The target was the mRNA interferase MazF3 from Knoellia subterranea, possibly a single domain of it. Its site spanned strands, loops and a helical face, and the binder was a 76-residue minibinder with three helices and a C-terminal tail. All structures and binding effects reported here were computed, not measured.

Target sequence: MFLTKVTVAPVTSTILGIPTEVRLGPENGLDHECVVNCDNILTLDAGQVGRRVGSLLPSQERSLTRAIVLAFELQG

Starting binder: SSEEEEDEEAIKILRRMLKLLRKAVEDGDEDAAEEFISIFQSGRKKLGKLLKKSGNEEIADLIRQIARALIIAEVD

This is the structural model for those sequences.
């Protein structure tokens, strides 16, 4: 069986409290409060991908932009 | 002109990243996804340093576009 791969930033309910995490939740169509961390971007089989976040609030988008910058700074 | 050269290099890298991410997300391009992840997560010390010091508006805009292009999803 051939599966299509999808590149995603995964959502997790495991909140570590680190600065690259961005808080998401019911405002994004999720069942509970979660985080996304741009350090965890990966490619998965399409069948492994669950609920997709459709929209970020403007504040969440700004937080994600800042988290991306911070992720580059930590690696450098 | 050292700052101009650093900004141009950062812009070049960020434009490449955005193109790769869009190919990965929109076209399911696995090679593009691997290259994007490699640049983003394996680190380019130079990119991190450049971003820390820059007030360049094009750099900021490119990072916002990358943030907007990410697929954020639960993983089953």
């Amino acid at each position: 069986m051939f599966l299509t791969k999808v590149t995603v930033a995964p959502v997790t309910s495991t909140i570590l409290g680190i600065p690259t995490e961005v808080r998401l939740g019911p405002e994004n169509g999720l069942d509970h409060e979660c985080v996304v961390n741009c350090d965890n971007i990966l490619t998965l089989d399409a069948g492994q991908v669950g609920r997709r976040v459709g929209s970020l609030l403007p504040s969440q988008e700004r937080s994600l932009t800042r988290a991306i910058v911070l992720a580059f700074e930590l690696q450098g | 002109s050292s700052e101009e050269e650093e900004d141009e290099e950062a812009i070049k890298i960020l434009r490449r990243m955005l193109k790769l991410l869009r190919k990965a997300v929109e076209d399911g391009d696995e090679d593009a996804a691997e290259e994007f992840i490699s640049i983003f997560q394996s680190g380019r010390k130079k990119l991190g340093k450049l971003l820390k010091k820059s007030g360049n508006e094009e750099i900021a805009d490119l990072i916002r576009q990358i943030a907007r292009a990410l697929i954020i999803a639960e993983v089953d």

Each trial was compared with the reference, the best design up to that point. Substitutions always refer to the binder.

In trial 1, after V to T at position 25, F to L at 40, R to D at 68 and L to D at 70, predicted affinity stood far below that of the reference. No reliable pose emerged. Binder F40 had packed against target C38, I41, I68 and F72, and R68 had paired with target E61, which aspartate would probably repel.

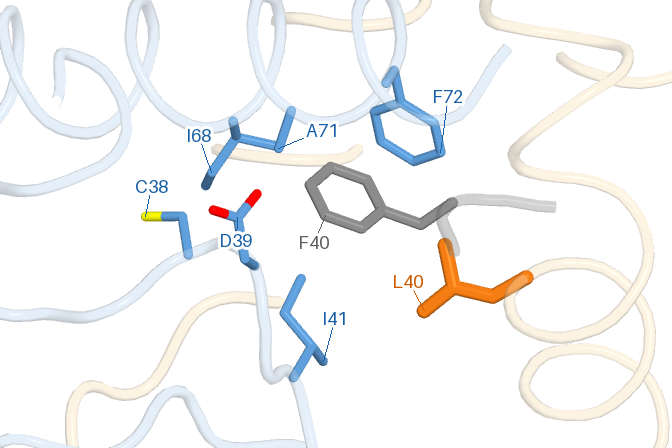
F to L at 40 near target I41, I68 and F72, with old side chains gray, new ones orange and target residues blue. In every panel, a dashed line is a polar contact in that particular model; some don't hold up in repeat predictions, and the text doesn't count them.

For E to D at position 6, I to V at 37, Q to N at 41 and I to V at 72, the computed change in binding was a decrease. The shorter N41 lost hydrogen bonds to target D39 and Q75, while V72 no longer reached target L56.

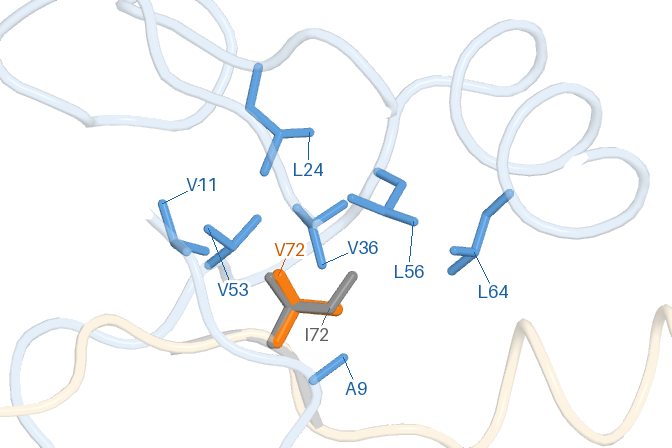
I to V at 72 with target V36, V53 and L56.

F to I at position 36 with L to F at 70 yielded a binder predicted to grip much less firmly. Both original residues had packed on target I41. The variant could not be placed confidently, suggesting that hydrophobicity alone was insufficient there.

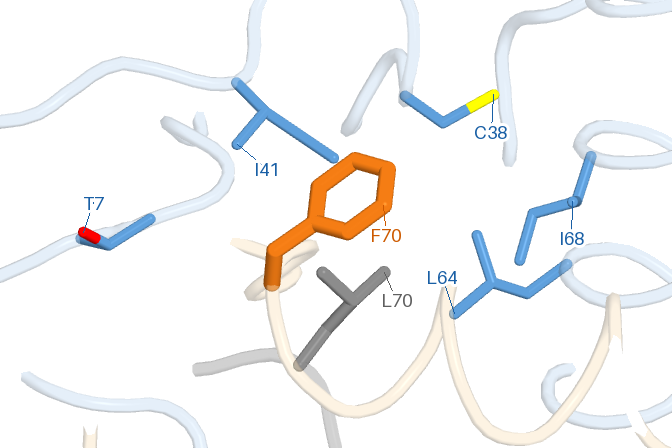
L to F at 70, overlaid on the earlier pose, near target I41 and L64.

With G to F at position 28, L to A at 51, I to V at 66 and L to Q at 70, affinity was expected to fall sharply. The pose was uncertain, but the substitutions removed leucines that had rested on target F72 and I41.

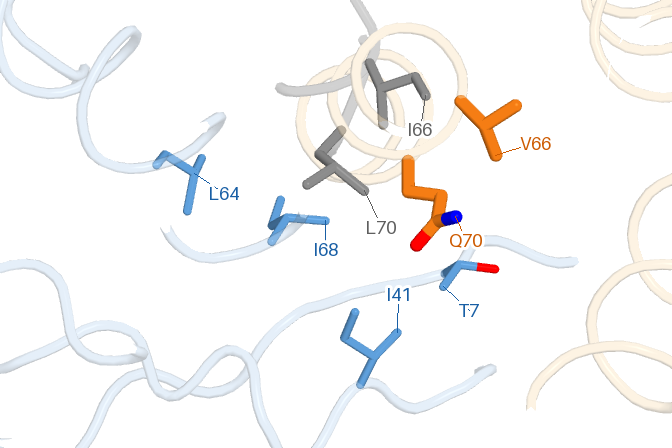
L to Q at 70 and I to V at 66 near target I41 and I68.

Under V to S at position 25 and A to F at 67, modelled binding went down steeply. Binder A67 had sat against target L64, and the ring also reached I41 and I68. Contacts from binder M17, F40 and I63 were lost, so the added bulk may have displaced the helices.

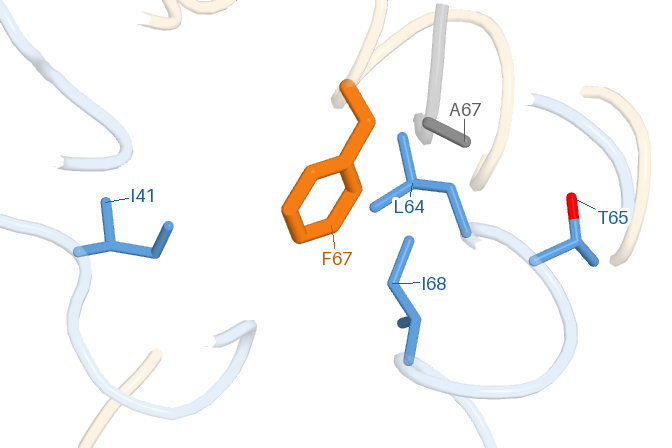
A to F at 67 with target I41, L64 and I68.

After Q to N at position 41, L to I at 47, R to S at 64 and L to P at 70, the binder was predicted to bind far more loosely. No dependable pose was found. Binder L47 had covered target F72, and proline may have distorted the start of the tail.

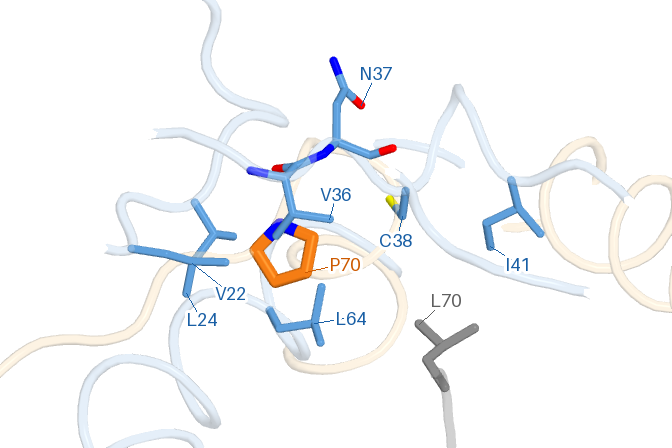
L to P at 70, overlaid on the earlier pose, near target C38 and I41.

In trial 7, with E to S at position 30, I to L at 39, I to P at 71 and I to L at 72, predicted affinity stood about level with the reference, which was retained. Binder S30 added a hydrogen bond to the backbone of target K5, and L72 traded target V36 for L64. The tail kept its backbone bonds to target A9 and V53, perhaps explaining the tolerance.

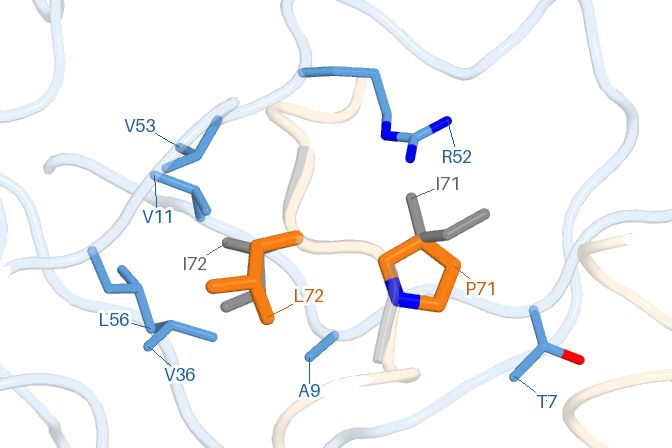
I to L at 72 and I to P at 71 with target A9, V36 and V53.

The computed effect of F to Y at position 40, R to M at 64, I to L at 72 and D to E at 76 was a decrease in binding. Binder Y40 hydrogen-bonded to the backbone of target C38 but lost packing on I68, possibly a poor exchange on this nonpolar surface. Binder L72 made the same contacts as in trial 7.

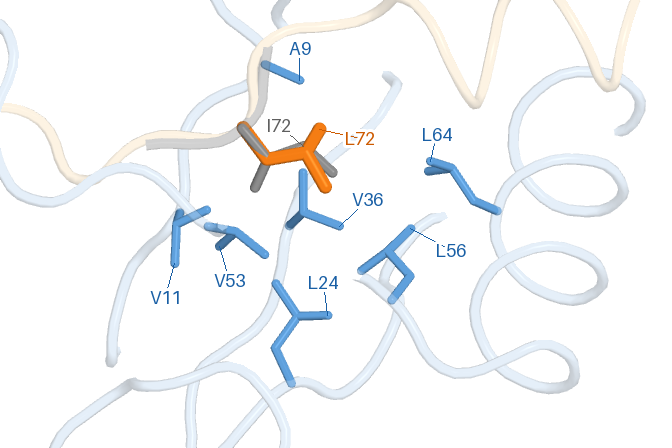
I to L at 72 with target V53, L56 and L64.

E to D at position 30 and Q to D at 41 gave a much weaker predicted grip. Binder D30 still touched target K5, but D41 lost the glutamine's hydrogen bonds. Aspartate cannot donate to backbone carbonyls and may have been repelled by target D39.

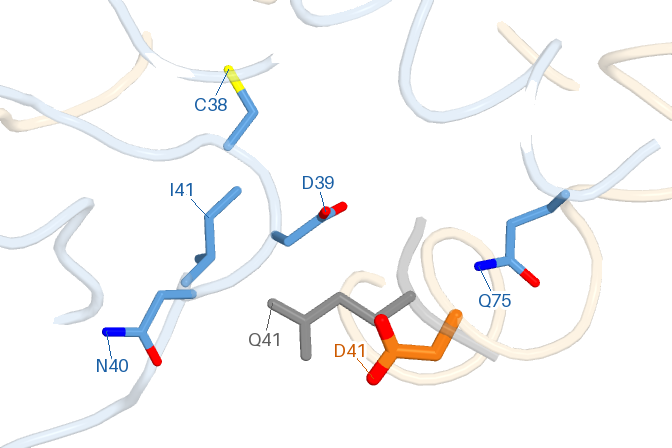
Q to D at 41 near target D39, I41 and Q75.

Should the binder carry L to I at position 14, R to Q at 68, I to V at 72 and V to Q at 75, its affinity was predicted to fall. The salt bridge to target E61 became a neutral hydrogen bond, V72 again fell short of target L56, and position 75 lost target P10.

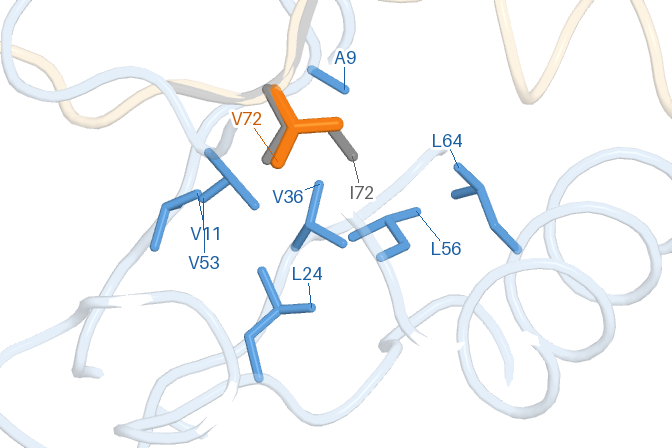
I to V at 72 among target V36, V53 and L56.

With S to N at position 2, E to S at 30, I to V at 37 and A to L at 60, modelled binding went up, and this design became the reference. Binder S30 bonded to the backbone of target K5, V37 added target T7 to its L42 contact, and L60 grazed target T65 and V69. Binder A33 also engaged target V6 and T7, suggesting that smaller side chains let helix 2 settle against this strand. Neither S30 nor V37 had brought a net gain in earlier combinations, so credit remained shared.

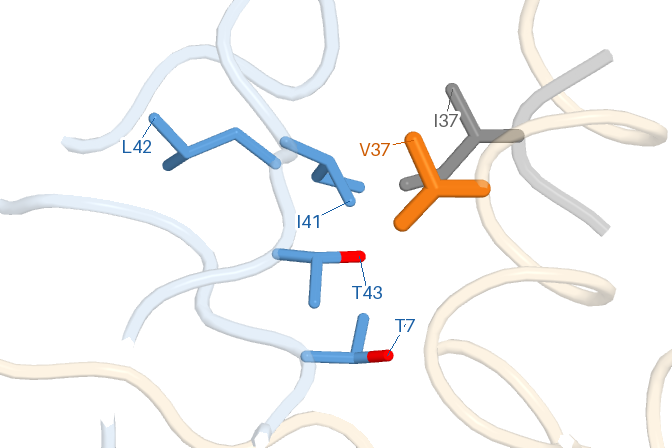
I to V at 37 with target T7, L42 and T43.

After K to R at position 49 and A to K at 73, the binder was expected to bind much more loosely. Binder R49 only brushed target G76, where lysine had packed. Binder K73 kept its backbone bonds but lay against target V49 and R52, where like charges may have clashed.

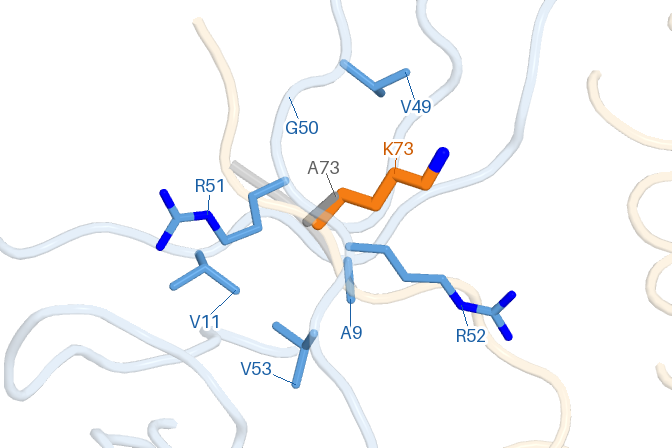
A to K at 73 with target V49, R51 and R52.

In trial 13, with G to D at position 28, S to K at 30, R to Y at 44 and E to M at 74, predicted affinity stood far below the reference. The pose was unreliable. The substitutions removed the salt bridge from binder R44 to target D39 and an acid beside target R51, and introduced lysine where serine had met target K5.

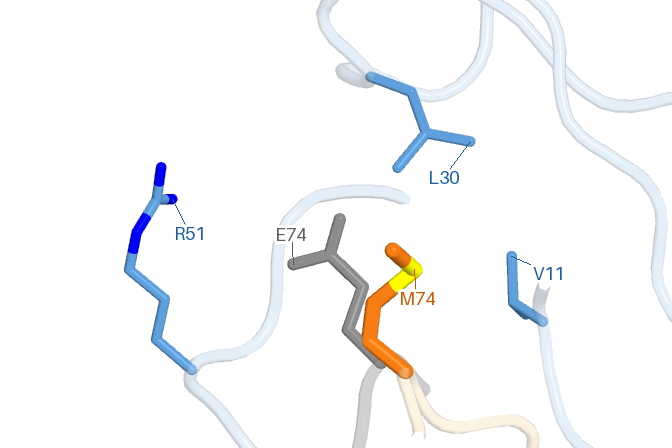
E to M at 74 with target V11, L30 and R51.

For L to I at position 20 and G to S at 43, the computed change in binding was an increase, and both were carried into the new reference. Neither position steadily touched the target before or after, so direct contacts did not explain the gain. Replacing glycine may have stabilized helix 2.

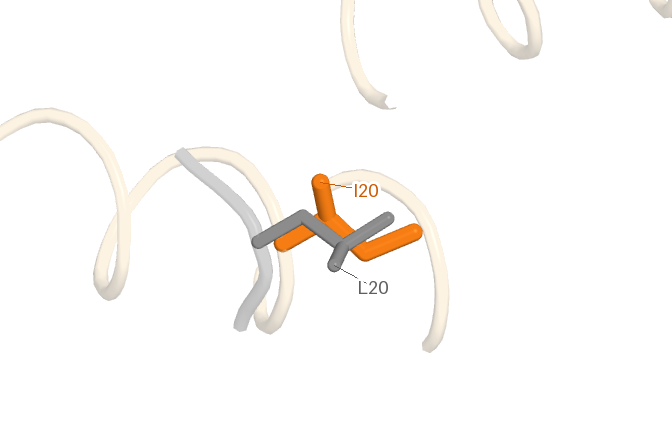
L to I at 20, with no target residue close enough to draw.

I to T at position 63 with L to A at 70 yielded a binder predicted to hold far less firmly. Binder T63 kept target T65, I68 and V69 but lost F72, and A70 no longer reached target I41. Both probably left hydrophobic surface uncovered.

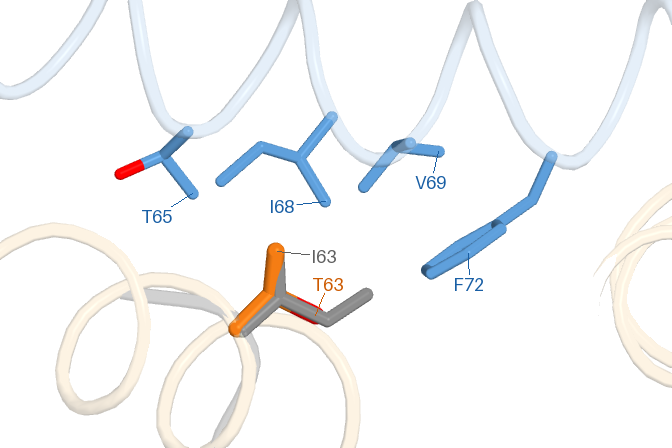
I to T at 63 with target T65, I68, V69 and F72.

With L to F at position 21 and K to R at 49, affinity was expected to fall markedly. Binder F21 packed more closely on target T7, but R49 again drew away from target G76, and I63 lost target F72. Arginine at 49 was thus suspect, although never tested alone.

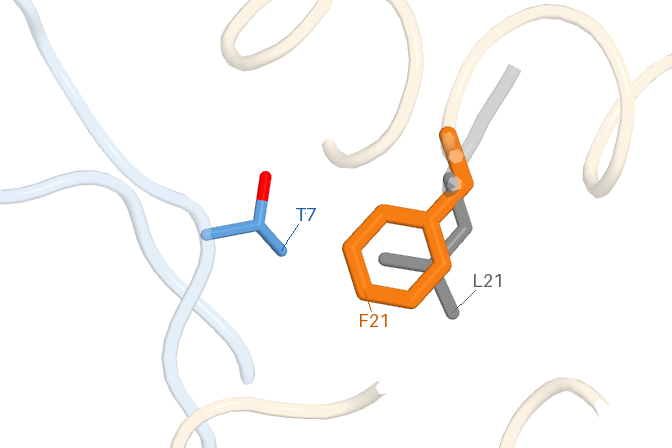
L to F at 21 beside target T7.

Under K to R at position 46, I to P at 71, I to L at 72 and D to Q at 76, modelled binding stayed roughly unchanged, and the reference was kept. Binder P71 exchanged target R52 for T7, L72 exchanged target V36 for L64, and Q76 added packing on target Q48 and G50. The backbone bonds of all three persisted.

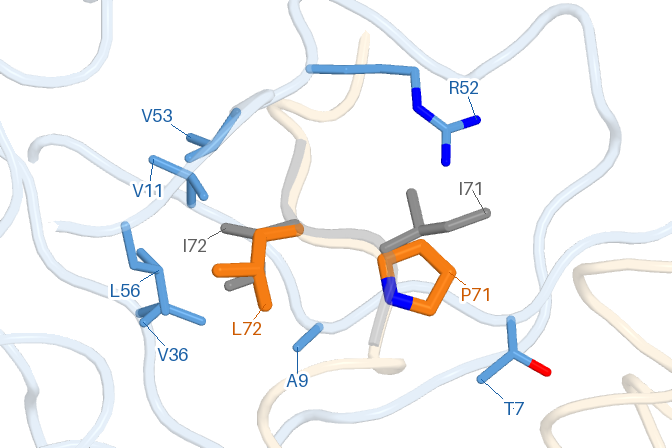
I to L at 72 and I to P at 71 with target T7, V53 and L56.

After E to Q at position 34 and F to H at 36, the binder was predicted to bind far more weakly, with no trustworthy pose. Binder E34 had packed on target T43, and F36 on target T7 and I41, a patch that polar histidine may have suited poorly.

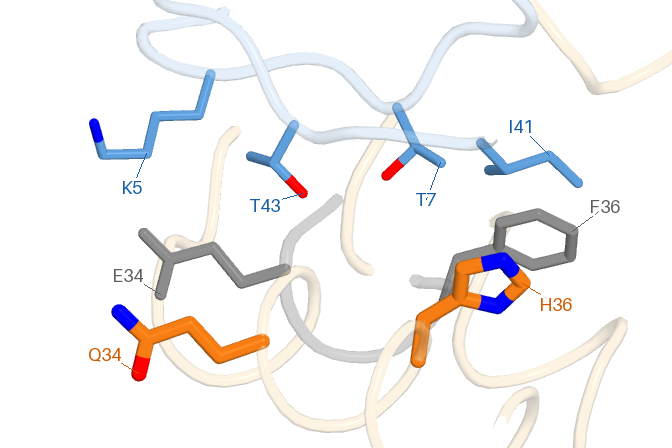
F to H at 36 and E to Q at 34 near target T7, I41 and T43.

The best design came from trial 14 and combined its substitutions with those of trial 11. It had a confidently modelled interface and was predicted to bind far better than the start.

Final binder: SNEEEEDEEAIKILRRMLKILRKAVEDGDSDAAEEFVSIFQSSRKKLGKLLKKSGNEEILDLIRQIARALIIAEVD

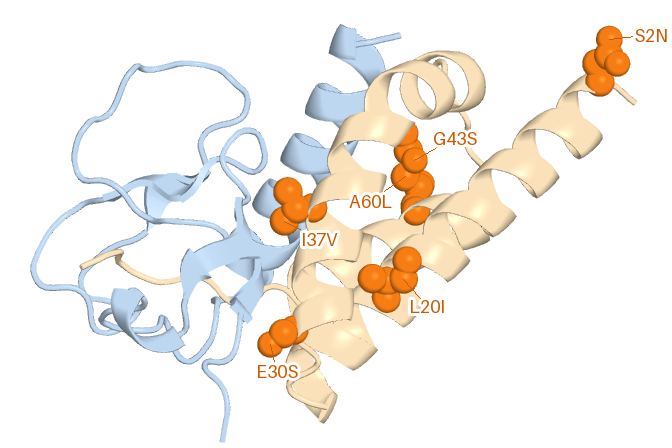
The final complex, with the target pale blue, the binder pale orange and side chains differing from the start as orange spheres.

Overall, the predictions favored hydrophobic coverage of target I41, I68 and F72, supplied by binder F36, F40, L47, L51, I63 and L70. Every variant replacing L70 fared far worse, though always alongside other substitutions. Small side chains at binder positions 30, 33 and 37 appeared to suit target K5 to T7 and L42 to T43, as did alanine at 67 against target L64. Binder R44 complemented target D39, while R64 and R68 complemented target E61.

The predictions also favored a tail, positions 71 to 76, that paired its backbone with target A9, V11, Q48, G50, R51 and V53, with isoleucine or leucine at 72 reaching target L56. They argued against acids at binder positions 41 and 68, basic substitutions at 30, 49 and 73, bulk at 67, and polar replacements at 36, 40, 63 and 70. Because substitutions were always combined, these preferences remained inferences.